Student: The target is a carrier domain-containing protein from Streptosporangiaceae: MVRERLAAMVASASDGAVTAEEAMAAAVPLSALGITSLAQMRLIDAVENEFEVEIDLAGDGFELLDDLDVLERYIKAHRSDS

The starting antibody Fv is: VH: QVQLKQSDAELVKPGASVKISCKASGYTFTDRFIHWVKQKPEQGLDWIGYIAPKNGNTKYNEKFKDKVTLTADKSSSTASMHLNSLTSEDSAVYFCKRISGAAEYWGQGTTLTVSS VL: DILMTQSHKFMSTSVGDRVSITCKASQDISVSLAWYQQKPGRSPKVLIYSGSLRYTGVPDRFTGSGSGTDFTLTISNVQSEDLTDYFCQQKYSIVKTFGVGTKLELK

Modelled complex:
């Protein structure tokens, strides 16, 4: 599942500060769980390389990084163009 | 240091085809998309599309899909834009760019002049 | 496509003044808007992203405001090097679109 992979990427990008289980269960924005700006940059890099998408912080990037459901829908929409 | 170096200005006749290149350095070429933008002095900028160099996937603005073909060569770290059936409407400055987070890195631009 | 309208193609000002450049989107784009500065013969440079966030190294006399459809770039204490072109770009949709630009020139 894409969402489960994304949750694992959150845990890796944050060095475990937010666990995969916490990310999967989140009812609040991930930034409210303590994801740092550095972890967000690492997550962008991981997602872009894994799923062949582009995350632009000047666009929707902050919103995408805060909600794994939104991020999953974004990935599925852009992968289907290949 | 990230750089995008574009090919030299072109002067071409109507009906011809042209290739504009964008050579990337200072990062792993396959890690980022390359976007292309057209700029005409009085009509502003148009986003043309992007290519993902890792797998060759492209996305085009509908208004350019029959005019433009985007390619990427991993071995030379070079993205290229091919324009066909040139008319005076294609005369413009063309930029390549890449995005990383909020940062944008632009090539220096390539001026295309289509003149009889 | 989302139409981006900059209502003034030219604006006149003086060094030391405060000027505001506007950009209007044809639909709600939230805060997904960037402002660029471009000097003649050069590539564009990002000034403001996400409507109001200043890019690294951009002087604090440049401020962005607005959300939804109406956006403003304000330049306080205009400097001579600020007398150049400014344009907006929406980054809300996959198909990116730009305003035609506003040239800031000496009164």

All structures and binding outcomes here are computed predictions, not assay results.

The first step is H:F33L/H:Y50T/L:S32G/L:K91H, numbering each chain sequentially and leaving target residues unprefixed. H:F33 rests on E52, V53 and E54, H:Y50 grazes target H78, L:S32 hydrogen-bonds to the G59 backbone, and L:K91 forms a salt bridge with D56. What is the expected outcome?

Tutor: Binding is likely impaired. No reliable pose emerges, so the cause is uncertain, though losing the aromatic cover and the salt bridge could both matter. The start remains the parent sequence.

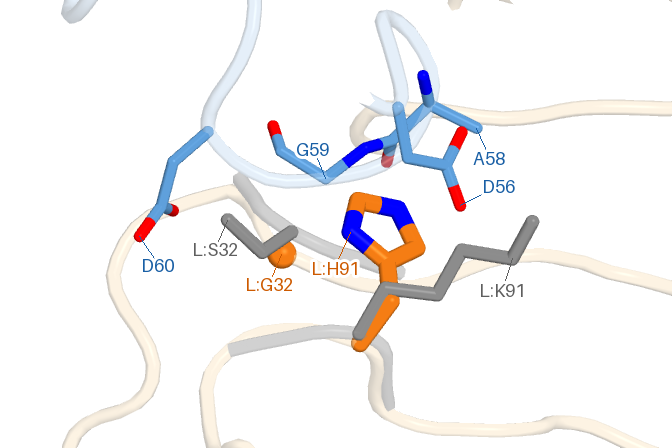
L:K91H and L:S32G overlaid on the parent's pose near D56, A58, G59 and D60, with old side chains gray, new ones orange and target residues blue. These views use one predicted model apiece and draw its polar contacts as dashes; the text counts only contacts that most of the models share.

Student: H:G101 makes a backbone hydrogen bond with L57, and L:K91 touches D56 and A58. Does H:G101L/L:K91D improve affinity?

Tutor: No, predicted affinity drops. The pose is unresolved, but an aspartate facing D56 would plausibly turn attraction into repulsion.

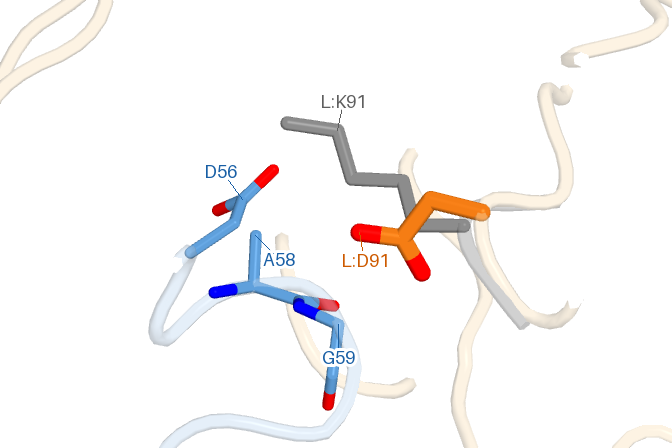
L:K91D overlaid on the parent's pose near D56, A58 and G59.

Student: H:A102 only brushes L57. What is your verdict on H:A102L?

Tutor: Very favourable; predicted binding rises sharply. Leucine reaches L57, A58 and F62, probably covering a hydrophobic patch that alanine is too short to bury. Nearby, H:S100 gains a hydrogen bond to E48. This becomes the parent sequence.

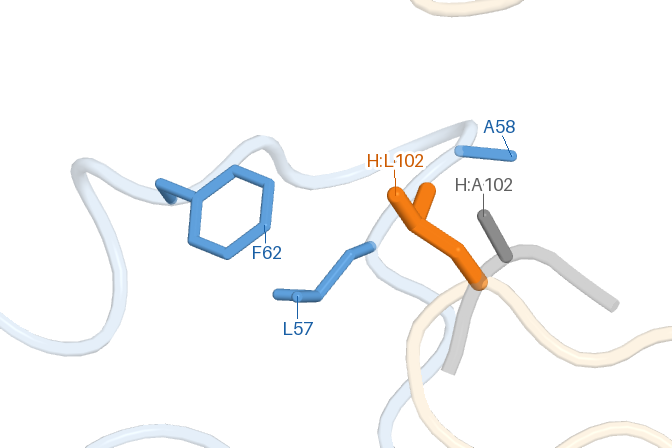
H:A102L with L57, A58 and F62.

Student: H:F33 now touches S80 as well, and L:S32 still bonds to G59. True or false: H:F33N/L:S32T boosts affinity.

Tutor: False; modelled affinity falls steeply. Asparagine hardly reaches E54, and threonine only skims A58 and G59. Losing the ring's broad surface, the serine's hydrogen bond or both could explain it.

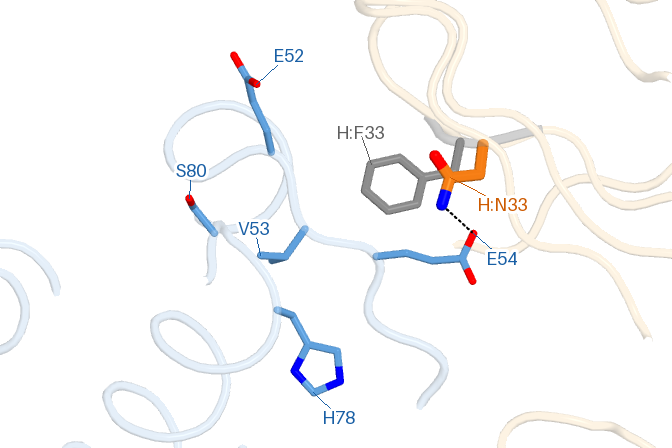
H:F33N with target residues E52, V53, E54, H78 and S80.

Student: H:D31 lies against N49, and H:N55 hydrogen-bonds to S80. How does H:D31N/H:N55S compare with the parent sequence?

Tutor: Binding is likely improved, and both edits carry forward. H:N31 keeps the N49 contact while shedding a negative charge near an acidic surface. H:S55 bonds to E52 through backbone and side chain. Either could outweigh the loss of H:K54's salt bridge to E52.

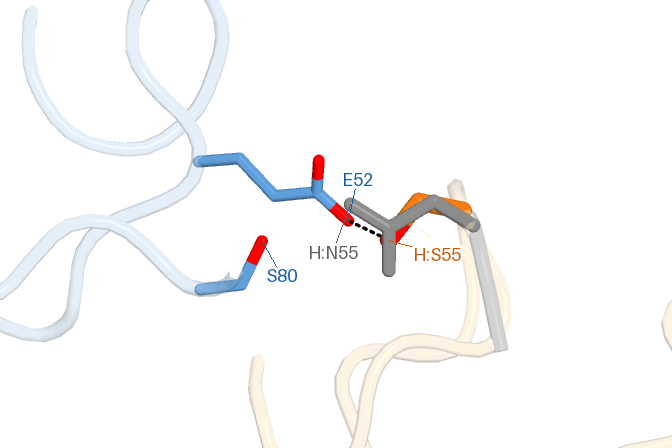
H:N55S with E52 and S80.

Student: The framework residue L:Y49 sits against A58. Does L:Y49D improve affinity?

Tutor: No, predicted affinity drops greatly, and no dependable pose remains. This lone edit probably hurts by removing aromatic packing and bringing a carboxylate to an already acidic target.

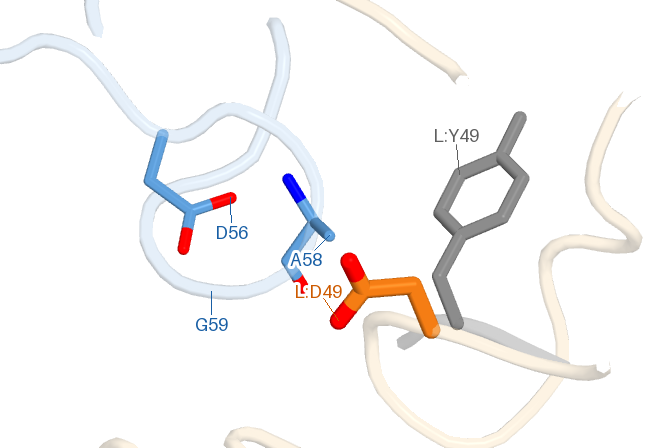
L:Y49D overlaid on the parent's pose near D56, A58 and G59.

Student: Neither L:S30 nor L:K96 touches the target consistently. What verdict does L:S30Y/L:K96R get?

Tutor: Neutral; computed binding is about flat, so neither edit is kept. L:R96 forms a salt bridge with D56, while L:Y30 finds no lasting partner. Since L:K91 already pairs with D56, a second bridge may add little.

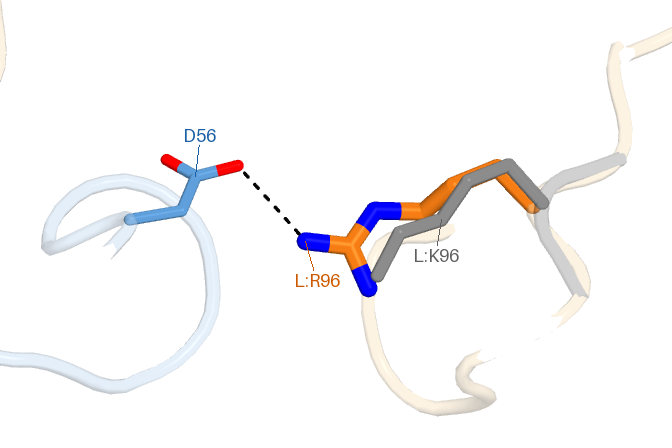
L:K96R with D56.

Student: H:R32 pairs with D45 and E48, H:I99 touches D56, H:L102 covers the hydrophobic patch, and L:Y49 meets A58. True or false: H:R32W/H:I99R/H:L102F/L:Y49R raises affinity.

Tutor: False; expected affinity goes far down. The binder cannot be placed reliably. Removing two salt bridges is a plausible cost, but with four contact residues changed, none can be singled out.

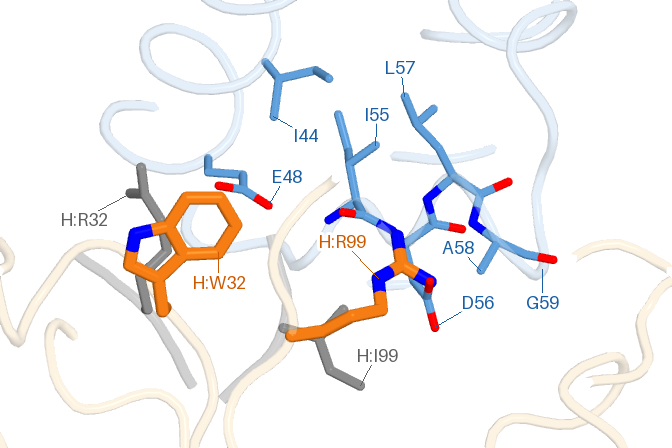
H:I99R and H:R32W overlaid on the parent's pose near I44, E48 and I55 through G59.

Student: What is expected of H:F33L/H:I99R, replacing the ring over E52, V53, E54 and S80 and the isoleucine against D56?

Tutor: Binding is likely much impaired. Leucine retains only E52 and E54. H:R99 bonds to the I55 backbone and pairs with E48, but H:R32 loses its own bridge to E48. The design seems to trade one bridge for another while giving up packing.

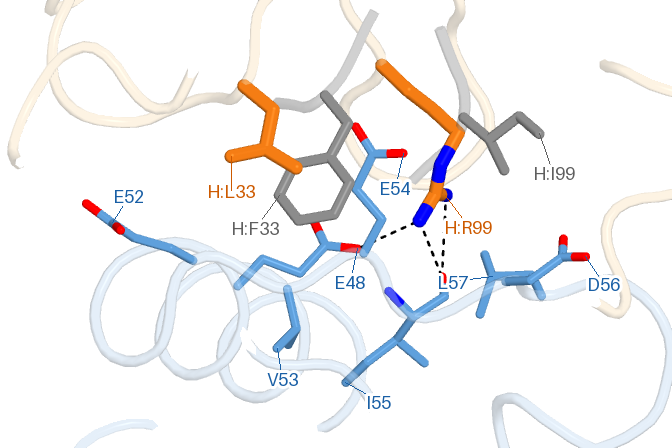
H:F33L and H:I99R with E48 and E52 through L57.

Student: H:R32 holds D45 and E48, and H:N57 hydrogen-bonds to S80. Does H:R32Y/H:N57Y improve affinity?

Tutor: No, modelled affinity drops heavily. There is no trustworthy pose to inspect, but tyrosine, like tryptophan earlier, lacks the charge that suits those two carboxylates. Extra bulk beside S80 may also hurt.

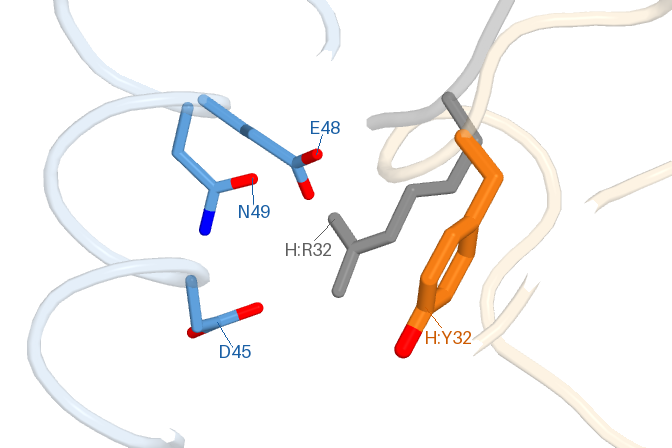
H:R32Y overlaid on the parent's pose near D45, E48 and N49.

Student: H:L102 contacts L57, A58 and F62. What is the verdict on the reversion H:L102A?

Tutor: Unfavourable; predicted binding goes down. Alanine loses F62 and only grazes the other two, and H:S100 lets go of E48. Leucine appears both to cover the patch and to steady neighbouring CDR-H3 contacts.

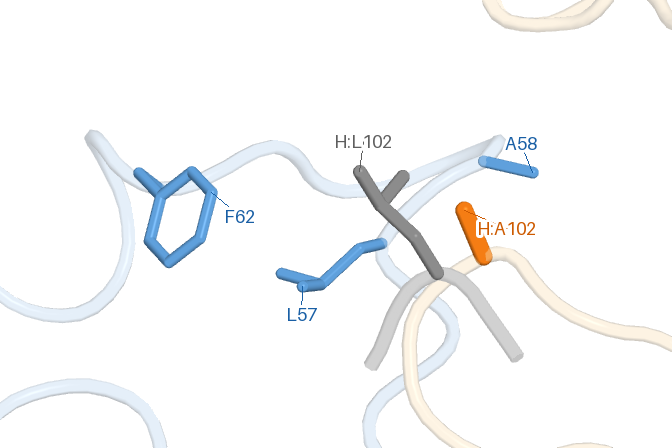
H:L102A with L57, A58 and F62.

Student: H:F33 spans E52 to E54 plus S80, and L:I94 leans on target H78. True or false: H:F33N/L:I94E boosts affinity.

Tutor: False; computed affinity is far lower. Asparagine keeps only E54, and L:E94 has no stable contact. Every replacement of H:F33 so far accompanies a loss, suggesting that the ring matters, although none is made alone.

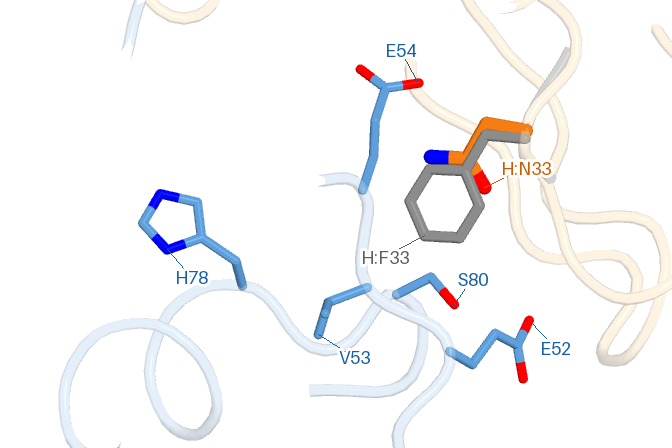
H:F33N with target residues E52, V53, E54, H78 and S80.

Student: H:S100 bonds to E48 and L:I94 touches target H78, while H:A103 and L:K96 have no regular partners. Give the expected outcome of H:S100Y/H:A103Q/L:I94E/L:K96R.

Tutor: Binding is likely improved, and all four join the parent sequence. H:Y100 lies across M41, I44 and D45 and hydrogen-bonds to the M41 backbone. H:Q103 brushes M41, L:R96 pairs with D56, and L:E94 leaves target H78. Tyrosine's coverage of the helix is a plausible source of the gain, but its effect is not isolated.

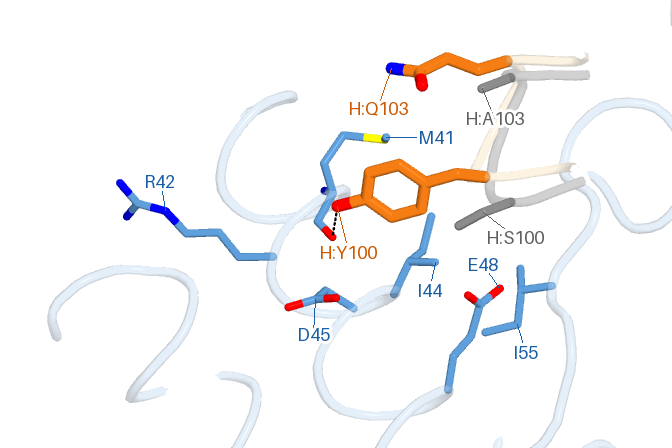
H:S100Y and H:A103Q with M41, R42, I44, D45, E48 and I55.

Student: H:N31 touches N49, H:G101 bonds to the L57 backbone, H:L102 covers its patch, and L:Y55 skims A58. Does H:N31T/H:G101F/H:L102T/L:Y55T improve affinity?

Tutor: No, predicted affinity falls. H:F101 keeps the backbone bond and meets M41, I44 and L57, but H:Y100 loses M41. H:T102 retains only L57, H:T31 scarcely reaches N49, and L:T55 has no steady partner. The two rings may compete for M41 while threonine leaves the patch partly uncovered.

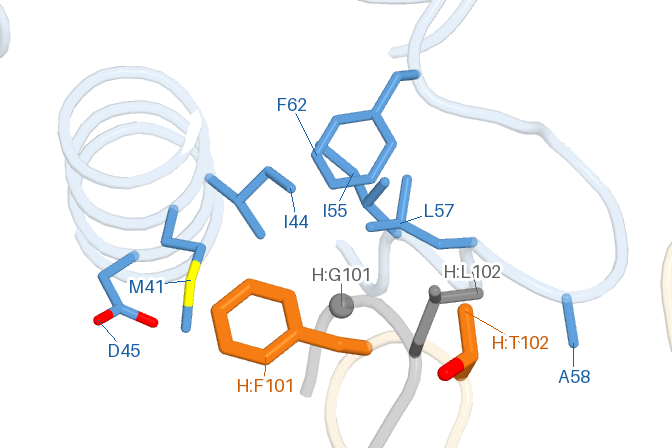
H:G101F and H:L102T with M41, I44, L57, A58 and F62.

Student: L:S50 now makes only glancing contact with A58. What is your verdict on L:S50P?

Tutor: Unfavourable; modelled binding declines. Proline sits more fully against A58, but L:K91 loses its packing against D56. The rigid ring may disturb its neighbours, though the contacts do not clearly explain the loss.

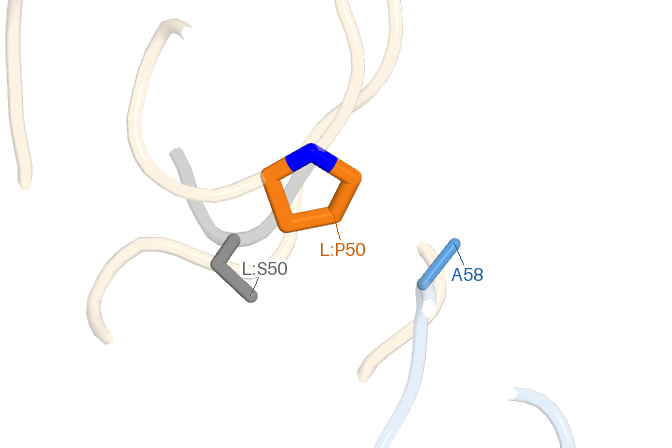
L:S50P with A58.

Student: H:S55 bonds to E52, H:Y100 lies on the M41 helix, H:L102 covers L57, A58 and F62, and L:Y49 meets A58. True or false: H:S55R/H:Y100E/H:L102F/L:Y49I raises affinity.

Tutor: False; expected affinity drops sharply. H:R55 gains salt bridges with E52 and D81, and L:I49 keeps A58, but H:F102 loses A58 and H:E100 makes no lasting contact. Replacing tyrosine with a negative charge near D45 and E48 plausibly contributes.

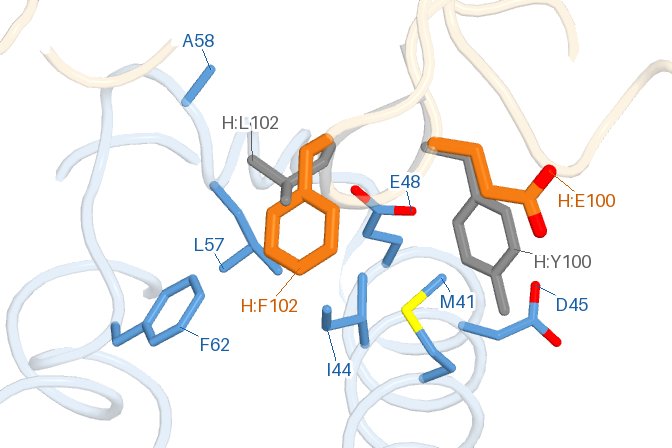
H:L102F and H:Y100E with M41, I44, D45, E48, L57, A58 and F62.

Student: Which design is best overall?

Tutor: The current parent sequence, carrying H:D31N/H:N55S/H:S100Y/H:A102L/H:A103Q/L:I94E/L:K96R. It is predicted to bind far better than the start, with a confidently modelled interface: VH: QVQLKQSDAELVKPGASVKISCKASGYTFTNRFIHWVKQKPEQGLDWIGYIAPKSGNTKYNEKFKDKVTLTADKSSSTASMHLNSLTSEDSAVYFCKRIYGLQEYWGQGTTLTVSS VL: DILMTQSHKFMSTSVGDRVSITCKASQDISVSLAWYQQKPGRSPKVLIYSGSLRYTGVPDRFTGSGSGTDFTLTISNVQSEDLTDYFCQQKYSEVRTFGVGTKLELK

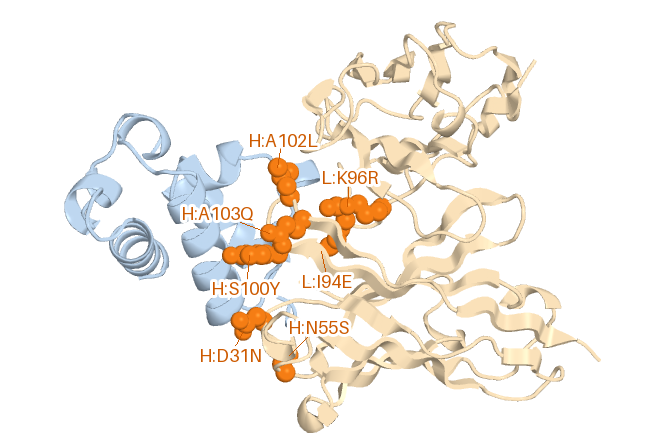
The final complex, with the target pale blue, the binder pale orange and side chains that differ from the start as orange spheres.

Student: What does this target want from a binder?

Tutor: The predictions favour hydrophobic packing from CDR-H3, surrounded by partners for the target's acidic residues. Single edits give the clearest support to leucine over alanine at H:102, against L57, A58 and F62, and to tyrosine over aspartate at L:49, against A58.

Combined edits point less firmly to tyrosine at H:100 on the M41 helix, glycine at H:101 beside it, and phenylalanine at H:33 across E52 to E54. They also favour positive charge at H:32 for D45 and E48 and at L:91 for D56, with small, neutral polar residues at H:31, H:55 and H:57.

The predictions argue against shrinking the packing residues, placing carboxylates against the acidic surface, or putting proline at L:50. An added salt bridge does not assure better predicted binding, especially when existing contacts are lost along with it.